Engineer: How does a nanobody grip a surface where small side chains and exposed hydrocarbon lie beside acidic residues? That is the problem on this Mrr domain-containing protein from Halolamina, annotated as a type IV restriction endonuclease.

The target sequence is MKTNINGRFAHLDPDEFTRLVAQTWRAYGWEVVDAAPAECPDGIGDVTAPIDDGSALLVRSARPRVVLTVPGESQLSAATLLAVLSEVETPSDLLVAAAAGYETGALSVADAYGVELVEPSAIQRLRESTTAGKRPEA

The starting nanobody is EVQLQESGGGLVQAGGSLRLSCAASGSTFSIGTSGWYRQAPGKQREVVAVISSRGLIFYVDSVKGRFTISRDNAKNTVYLQMNSLKPEDTAVYYCNVILPGNPSVSEWGKGTLVTVSS

The predicted pose of the binder on its target:
């Protein structure tokens, strides 16, 4: 039996997954820090409240974005995503990265509300491109 | 320990209406985001409608304008009013509630069958 890519990160403990997500963006030059409430965009409430062991990361830029990490082995459900969206006034300020990926219903909710979901496969591709040295140093 | 009590399913002719109810019981639970999912024979369970504790609502396109989700927070109950039913709405309908906590817990009902005849 082969584990698909969506299950690959589900076994990481919450801190390991959060560091993986942060490091994926840092490798491309983004400044990523733990999101303190005072530093988040206006209208971002406590997005971690519906998420067991979730963390919020702040991507610093001209338009700061918050990345919610969702560790664990369960796919993110439509209901859980809607609970998260209840804490957010501007969905485009939020990205969600779930270690086990997303139920089809969560993909539909994200499309309806305009929140970006980061697929585990996208995280893995970013890791492989930075780790494999896809840009020669010479 | 939470218990979900679903009711309101049954057999109805096309064009008819049904109202599903899902009551959550337990002294330690107030329901959070809640919803209805359905599973037709041979298909995967799909979302039908979801309502958050703050009143955000999502409907799958196939039921918009025909189904209405609502909640009664005093009774810890979520409802699905299903109007203008079609044979393709035939499925087992499952209630899902998120129970706030540390951690939050997602609970599912046992399902109630809705059959829509031509």

Analyst: It has to bury nonpolar surface without stranding polar groups. Every structure and binding effect here comes from computation, with nothing measured. Numbering runs sequentially along each chain, without an antibody scheme. Replacements are always in the binder, and each step is compared with the reference, the best design so far.

Engineer: What comes of Leu56 to Ser in CDR2 with Ser104 to Phe in CDR3?

Analyst: The variant ranks far worse and cannot be placed reliably on the target. Leu56 lies against target Leu82, Leu85 and Tyr113, a hydrophobic patch that serine would cover poorly. Phe104 may contribute too, adding bulk where serine only grazes target Ala49 and Pro50.

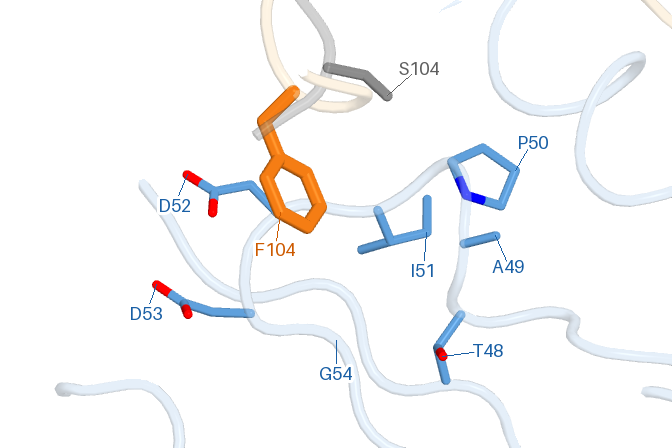
Ser104 to Phe, overlaid on the earlier pose near target Ala49 and Pro50, with the old side chain gray, the new orange and target residues blue. Throughout, dashed lines are the polar contacts of just the one model drawn; the text counts only contacts that most of the models share.

Engineer: And Ser52 to Lys with Leu56 to Ile, both in CDR2?

Analyst: Predicted affinity decreases sharply, again without a trustworthy pose. Ser52 touches target Leu82 and hydrogen-bonds to Ser86, a space that may not accommodate a long, charged lysine. Isoleucine stays hydrophobic but branches nearer the backbone than leucine, so either replacement could be responsible.

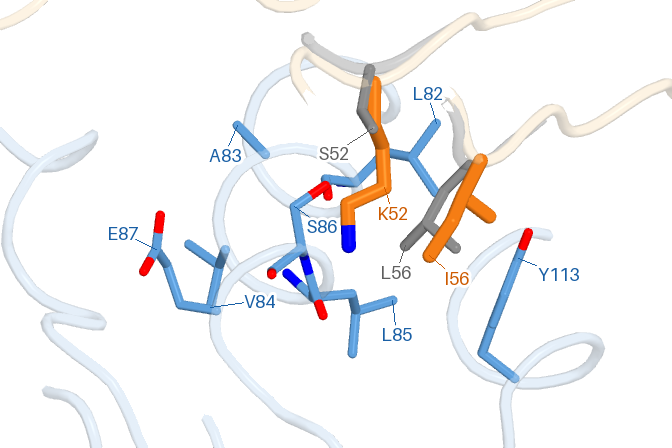
Ser52 to Lys and Leu56 to Ile, overlaid on the earlier pose by target Leu82, Ser86 and Tyr113.

Engineer: What about Gly32 to Ala in CDR1 and Asn102 to Gly in CDR3?

Analyst: This ranks better and becomes the reference. Asn102 has no lasting contact, whereas Gly102 and its neighbour Gly101 form backbone hydrogen bonds with the backbone of target Ala49. Glycine's flexibility plausibly lets the loop approach. Ala32 makes no stable contact here, though it could affect loop shape.

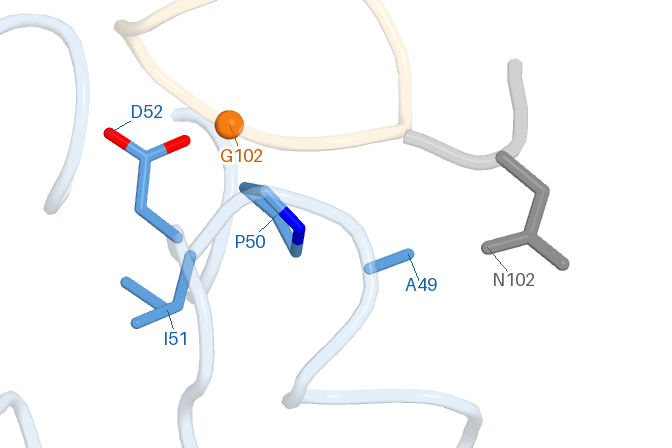
Asn102 to Gly near target Ala49 and Pro50, with the old binder overlaid on the new pose.

Engineer: How do Ile98 to Val and Pro100 to Lys fare in CDR3?

Analyst: The modelled interaction gets stronger, and both carry forward. Ile98 touches only target Ala79, while the smaller valine also reaches Thr80 and Ala83. Where proline skims target Ala49, Lys100 rests against it and forms a salt bridge with Glu87. Binder Thr33 and Tyr37 also gain hydrogen bonds to the target's Ala79 backbone, suggesting closer seating on that helix.

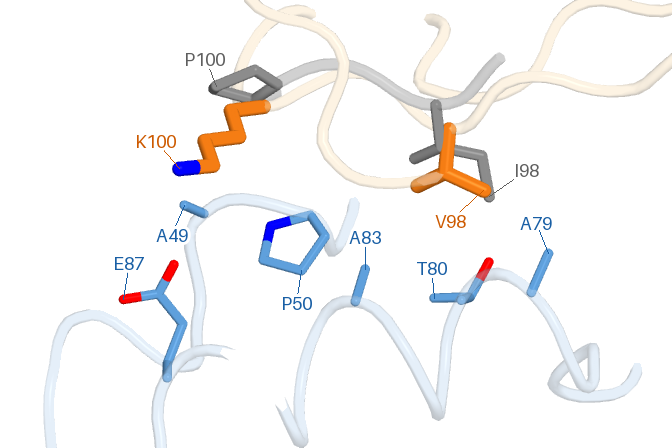
Ile98 to Val and Pro100 to Lys beside target Ala49, Ala79, Ala83 and Glu87.

Engineer: Staying in CDR3, what about Asn96 to His and Gly101 to Ala?

Analyst: The pair is predicted to be harmful. Histidine, like asparagine, only brushes target Ala79, but Ala101 loses the backbone hydrogen bond to target Ala49. The loop may need a conformation that glycine adopts more easily.

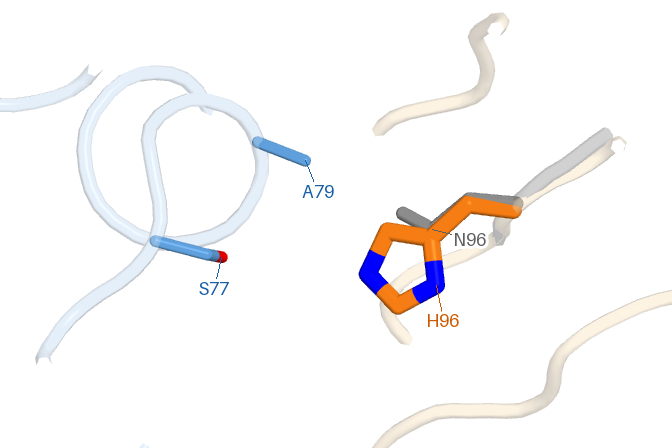
Asn96 to His near target Ser77 and Ala79.

Engineer: What follows from Val50 to Met in CDR2 and Pro103 to Lys in CDR3?

Analyst: The ranking is essentially unchanged, so the reference stays. Met50 keeps valine's contact with target Ala79 but gives up Leu82. Lys103 trades proline's faint touch on target Asp52 for a salt bridge with Asp53. These may offset each other, or an exposed ion pair may simply be worth little.

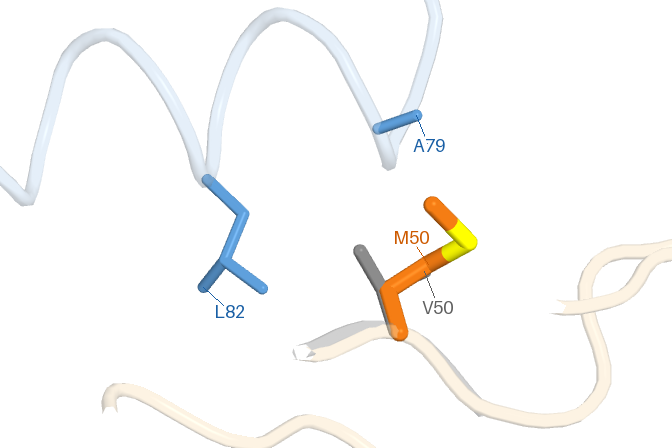
Val50 to Met beside target Ala79 and Leu82.

Engineer: And Val50 to Ser with Ile51 to Met?

Analyst: Predicted affinity decreases. Serine scarcely reaches target Ala79 and Leu82, which valine covers, and position 51 stays marginal either way. Lost hydrophobic packing is the likely cost, despite a new salt bridge from binder Arg54 to target Glu87.

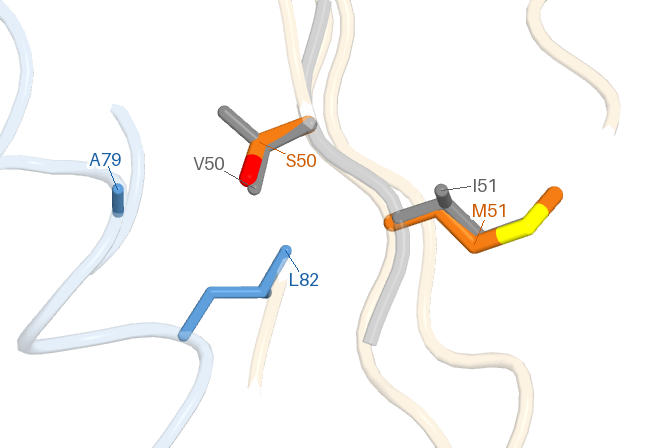
Val50 to Ser and Ile51 to Met near target Ala79 and Leu82.

Engineer: What happens with Val98 to Trp and Ser104 to Tyr?

Analyst: The modelled interaction gets much weaker. Tyr104 gains contact with target Ala49 and Pro50, but tryptophan loses valine's close fit against the helix. Binder Thr33 and Tyr37 also lose their hydrogen bonds to target Ala79, as though the added bulk props the surfaces apart.

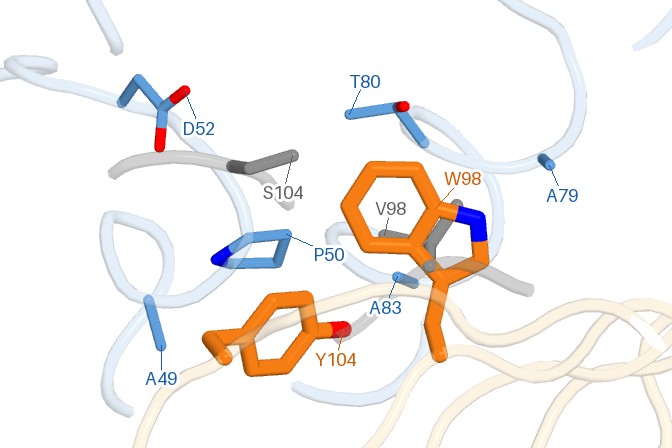
Val98 to Trp and Ser104 to Tyr among target Ala49, Pro50, Ala79 and Thr80.

Engineer: How about Asn96 to Asp with Val98 to Ile?

Analyst: That ranks worse. Asp96 loses asparagine's slight contact with target Ala79, and Ile98 no longer reaches Ala83. The same hydrogen bonds to Ala79 disappear, which suggests that even one extra carbon at 98 hinders seating, although the new charge may also matter.

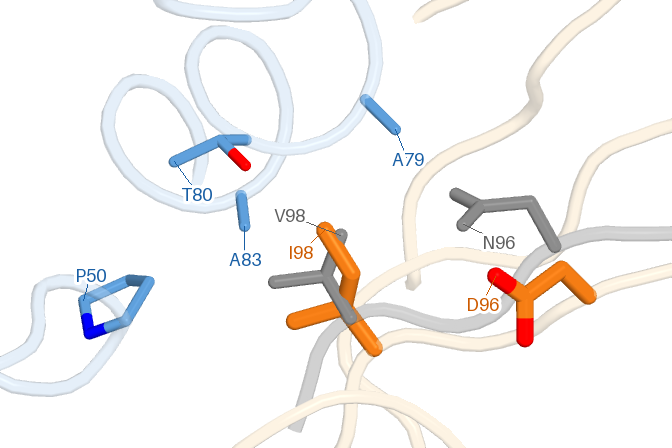
Val98 to Ile and Asn96 to Asp near target Ala79, Thr80 and Ala83.

Engineer: What do Lys100 to Gly and Val105 to Ala do in CDR3?

Analyst: They are predicted to be very harmful. Gly100 gives up the salt bridge to target Glu87 and most contact with Ala49, while Ala105 retains little of valine's hold on target Pro50 and Asp52. Trimming both probably leaves CDR3 poorly supported against the target loop.

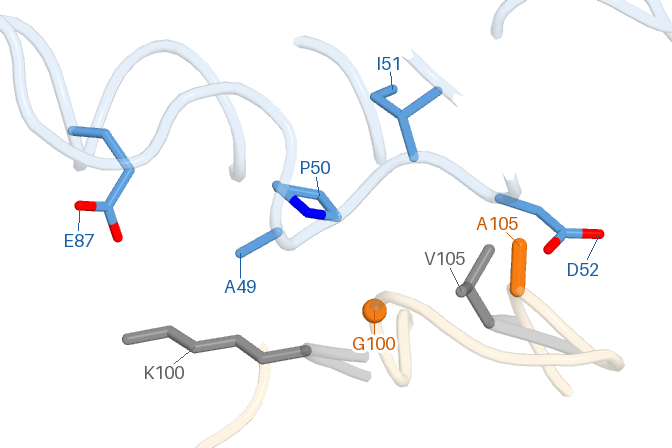
Lys100 to Gly and Val105 to Ala by target Ala49, Pro50, Asp52 and Glu87.

Engineer: And Leu99 to Val with Lys100 to Phe?

Analyst: The modelled interaction weakens. Phe100 still touches target Ala49 but cannot pair with Glu87, which binder Arg54 takes up. Val99 loses leucine's light contact with the target loop, and binder Val105 slips off target Pro50, so a shift in CDR3 may be the cause.

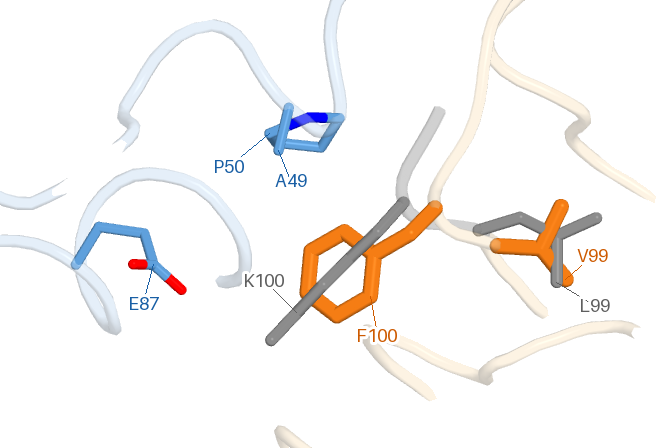
Lys100 to Phe and Leu99 to Val near target Ala49, Pro50 and Glu87.

Engineer: What about Arg54 to Gln in CDR2 with Lys100 to Ser?

Analyst: The pair is predicted to be harmless, with no gain to carry forward. Gln54 keeps arginine's contact with target Ser86 and adds a hydrogen bond to its backbone. Ser100 loses the bridge to target Glu87 and only grazes Ala49. That bridge therefore looks dispensable, at least alongside glutamine.

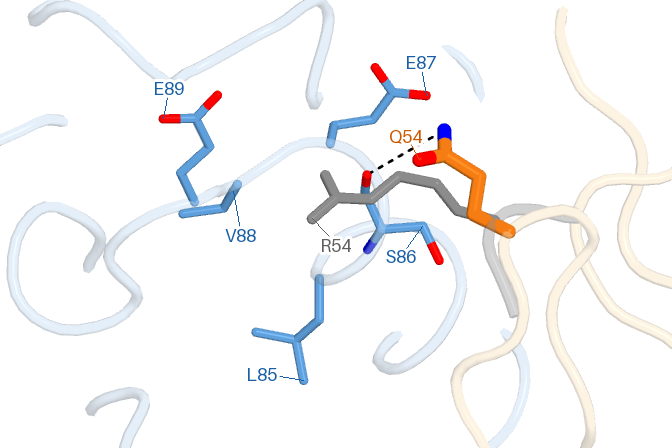
Arg54 to Gln beside target Ser86, Glu87 and Val88.

Engineer: How does Phe58 to Asp in CDR2 fare with Leu99 to Val?

Analyst: It ranks far worse. The phenyl ring spans target Ser108, Val109 and Ala112, whereas aspartate reaches only Val109 and puts a charge against hydrocarbon. Position 99 stays peripheral, so losing the ring is the likelier cause.

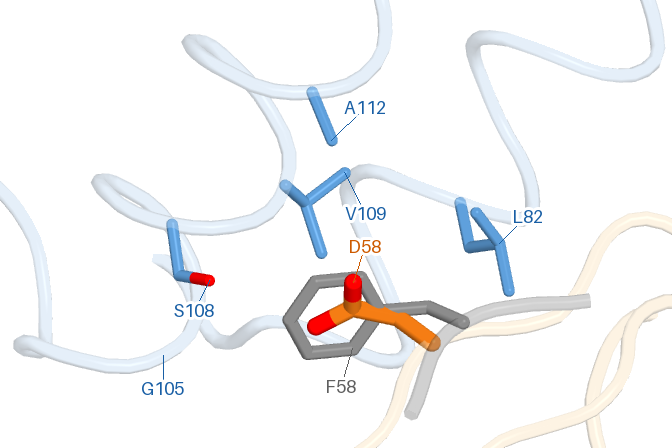
Phe58 to Asp facing target Ser108, Val109 and Ala112.

Engineer: And Thr33 to Arg in CDR1 with Leu99 to Gln?

Analyst: Predicted affinity falls steeply, and no dependable pose emerges. Thr33 sits against target Leu82 and Ala83 and hydrogen-bonds to the Ala79 backbone, apparently leaving little room for arginine. Leu99 has only fleeting target contact, but glutamine there could disturb CDR3.

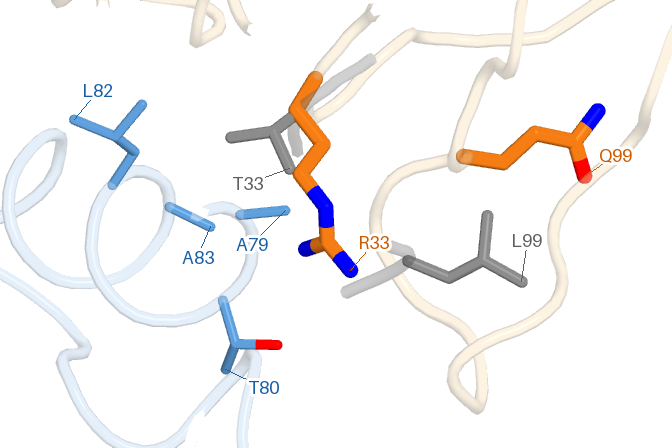
Thr33 to Arg and Leu99 to Gln near target Ala79, Leu82 and Ala83.

Engineer: What results from Arg54 to Ser and Phe58 to Ser?

Analyst: The modelled interaction is much weaker. Ser54 still engages target Ser86, now through a hydrogen bond, but Ser58 hardly reaches Val109 and abandons Ser108 and Ala112. Since an uncharged substitute at 58 also accompanies a large loss, the missing aromatic surface probably matters beyond any charge penalty.

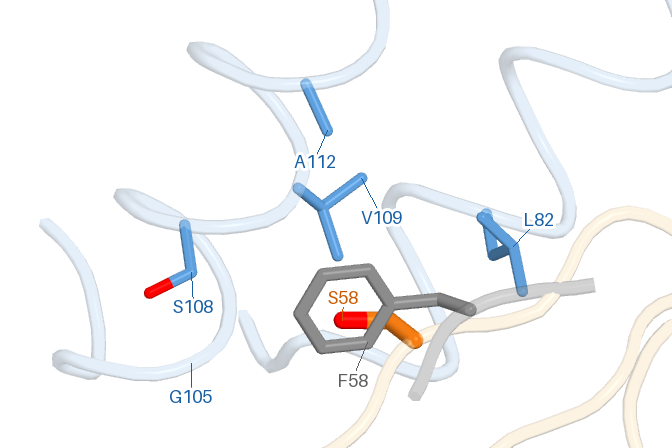
Phe58 to Ser facing target Leu82, Ser108, Val109 and Ala112.

Engineer: What about Thr33 to Ala with Val50 to Ile?

Analyst: These are predicted to be helpful and enter the reference. Ala33 keeps target Ala83 but loses Leu82 and the hydrogen bond to Ala79. Ile50 covers target Ala79 and Leu82, as valine does. The contacts alone don't explain the gain; perhaps shrinking one side chain while enlarging the other improves the fit.

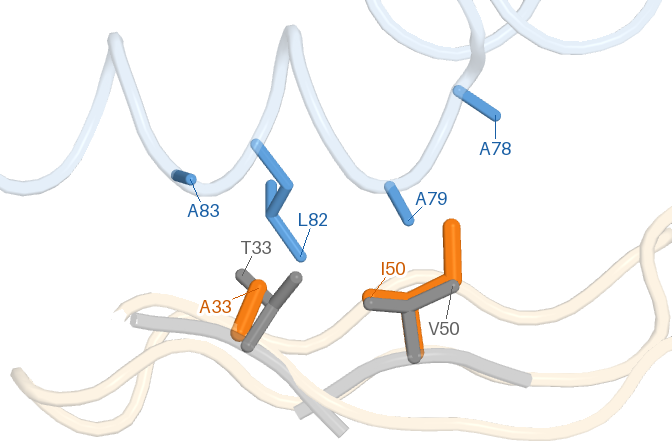
Thr33 to Ala and Val50 to Ile against target Ala79, Leu82 and Ala83.

Engineer: And Arg54 to Gly with Leu56 to Gln?

Analyst: The variant ranks worse. Glycine loses the hydrogen bonds that arginine now makes to the target backbone at Ser86 and Val88. Gln56 keeps target Leu82 and Tyr113 but exchanges Leu85 for Ser86, and binder Ser52 loses its hydrogen bond to Ser86. Both polar anchoring and hydrophobic cover seem to suffer.

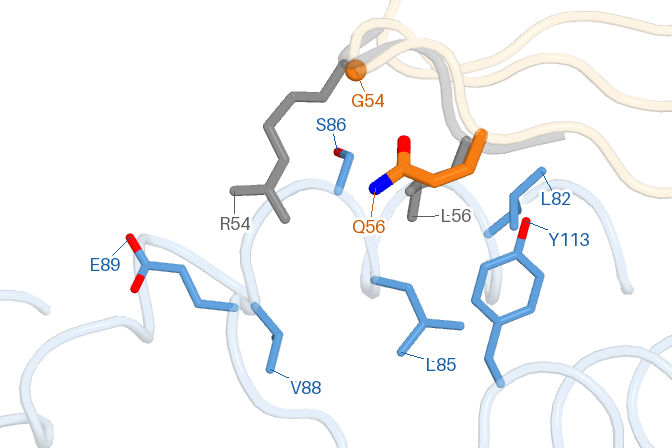
Leu56 to Gln and Arg54 to Gly near target Leu85, Ser86, Val88 and Tyr113.

Engineer: Which design is best overall?

Analyst: The one carrying Gly32 to Ala, Thr33 to Ala, Val50 to Ile, Ile98 to Val, Pro100 to Lys and Asn102 to Gly. It ranks far better than the start, with a confidently predicted interface.

Its sequence is EVQLQESGGGLVQAGGSLRLSCAASGSTFSIAASGWYRQAPGKQREVVAIISSRGLIFYVDSVKGRFTISRDNAKNTVYLQMNSLKPEDTAVYYCNVVLKGGPSVSEWGKGTLVTVSS

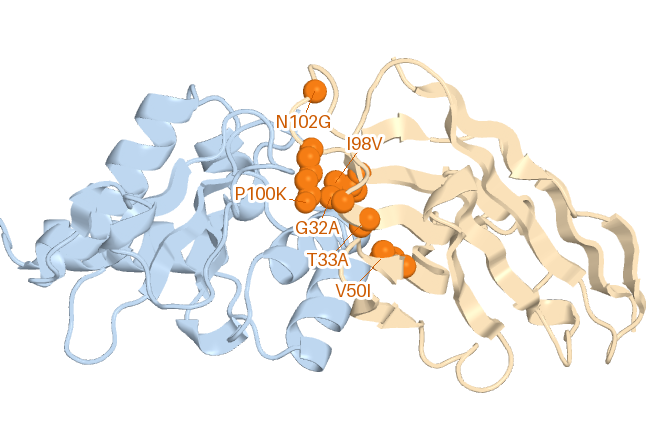
The final complex, target pale blue and binder pale orange, with side chains that differ from the start as orange spheres.

Engineer: So what does this target want from a binder?

Analyst: The predictions favor a close, mostly nonpolar fit on the target helix bearing Ala79, Leu82 and Ala83. That means small side chains at binder positions 33 and 98, isoleucine at 50, and framework Tyr37 hydrogen-bonding to the Ala79 backbone. Binder Leu56 covers target Leu82, Leu85 and Tyr113, while Phe58 covers Ser108 and Val109. Around target Ser86, they favor a small serine at 52 and a hydrogen-bond donor such as arginine or glutamine at 54. Along the target's Ala49 to Asp52 loop, they favor glycines at 101 and 102 and valine at 105, with Lys100 suitable but seemingly replaceable.

Since replacements come in pairs, individual credit remains an inference. Still, the predictions argue against bulk at 33, 52 or 98, polar substitutes at 50, 56 or 58, and counting on added salt bridges to make up for lost packing.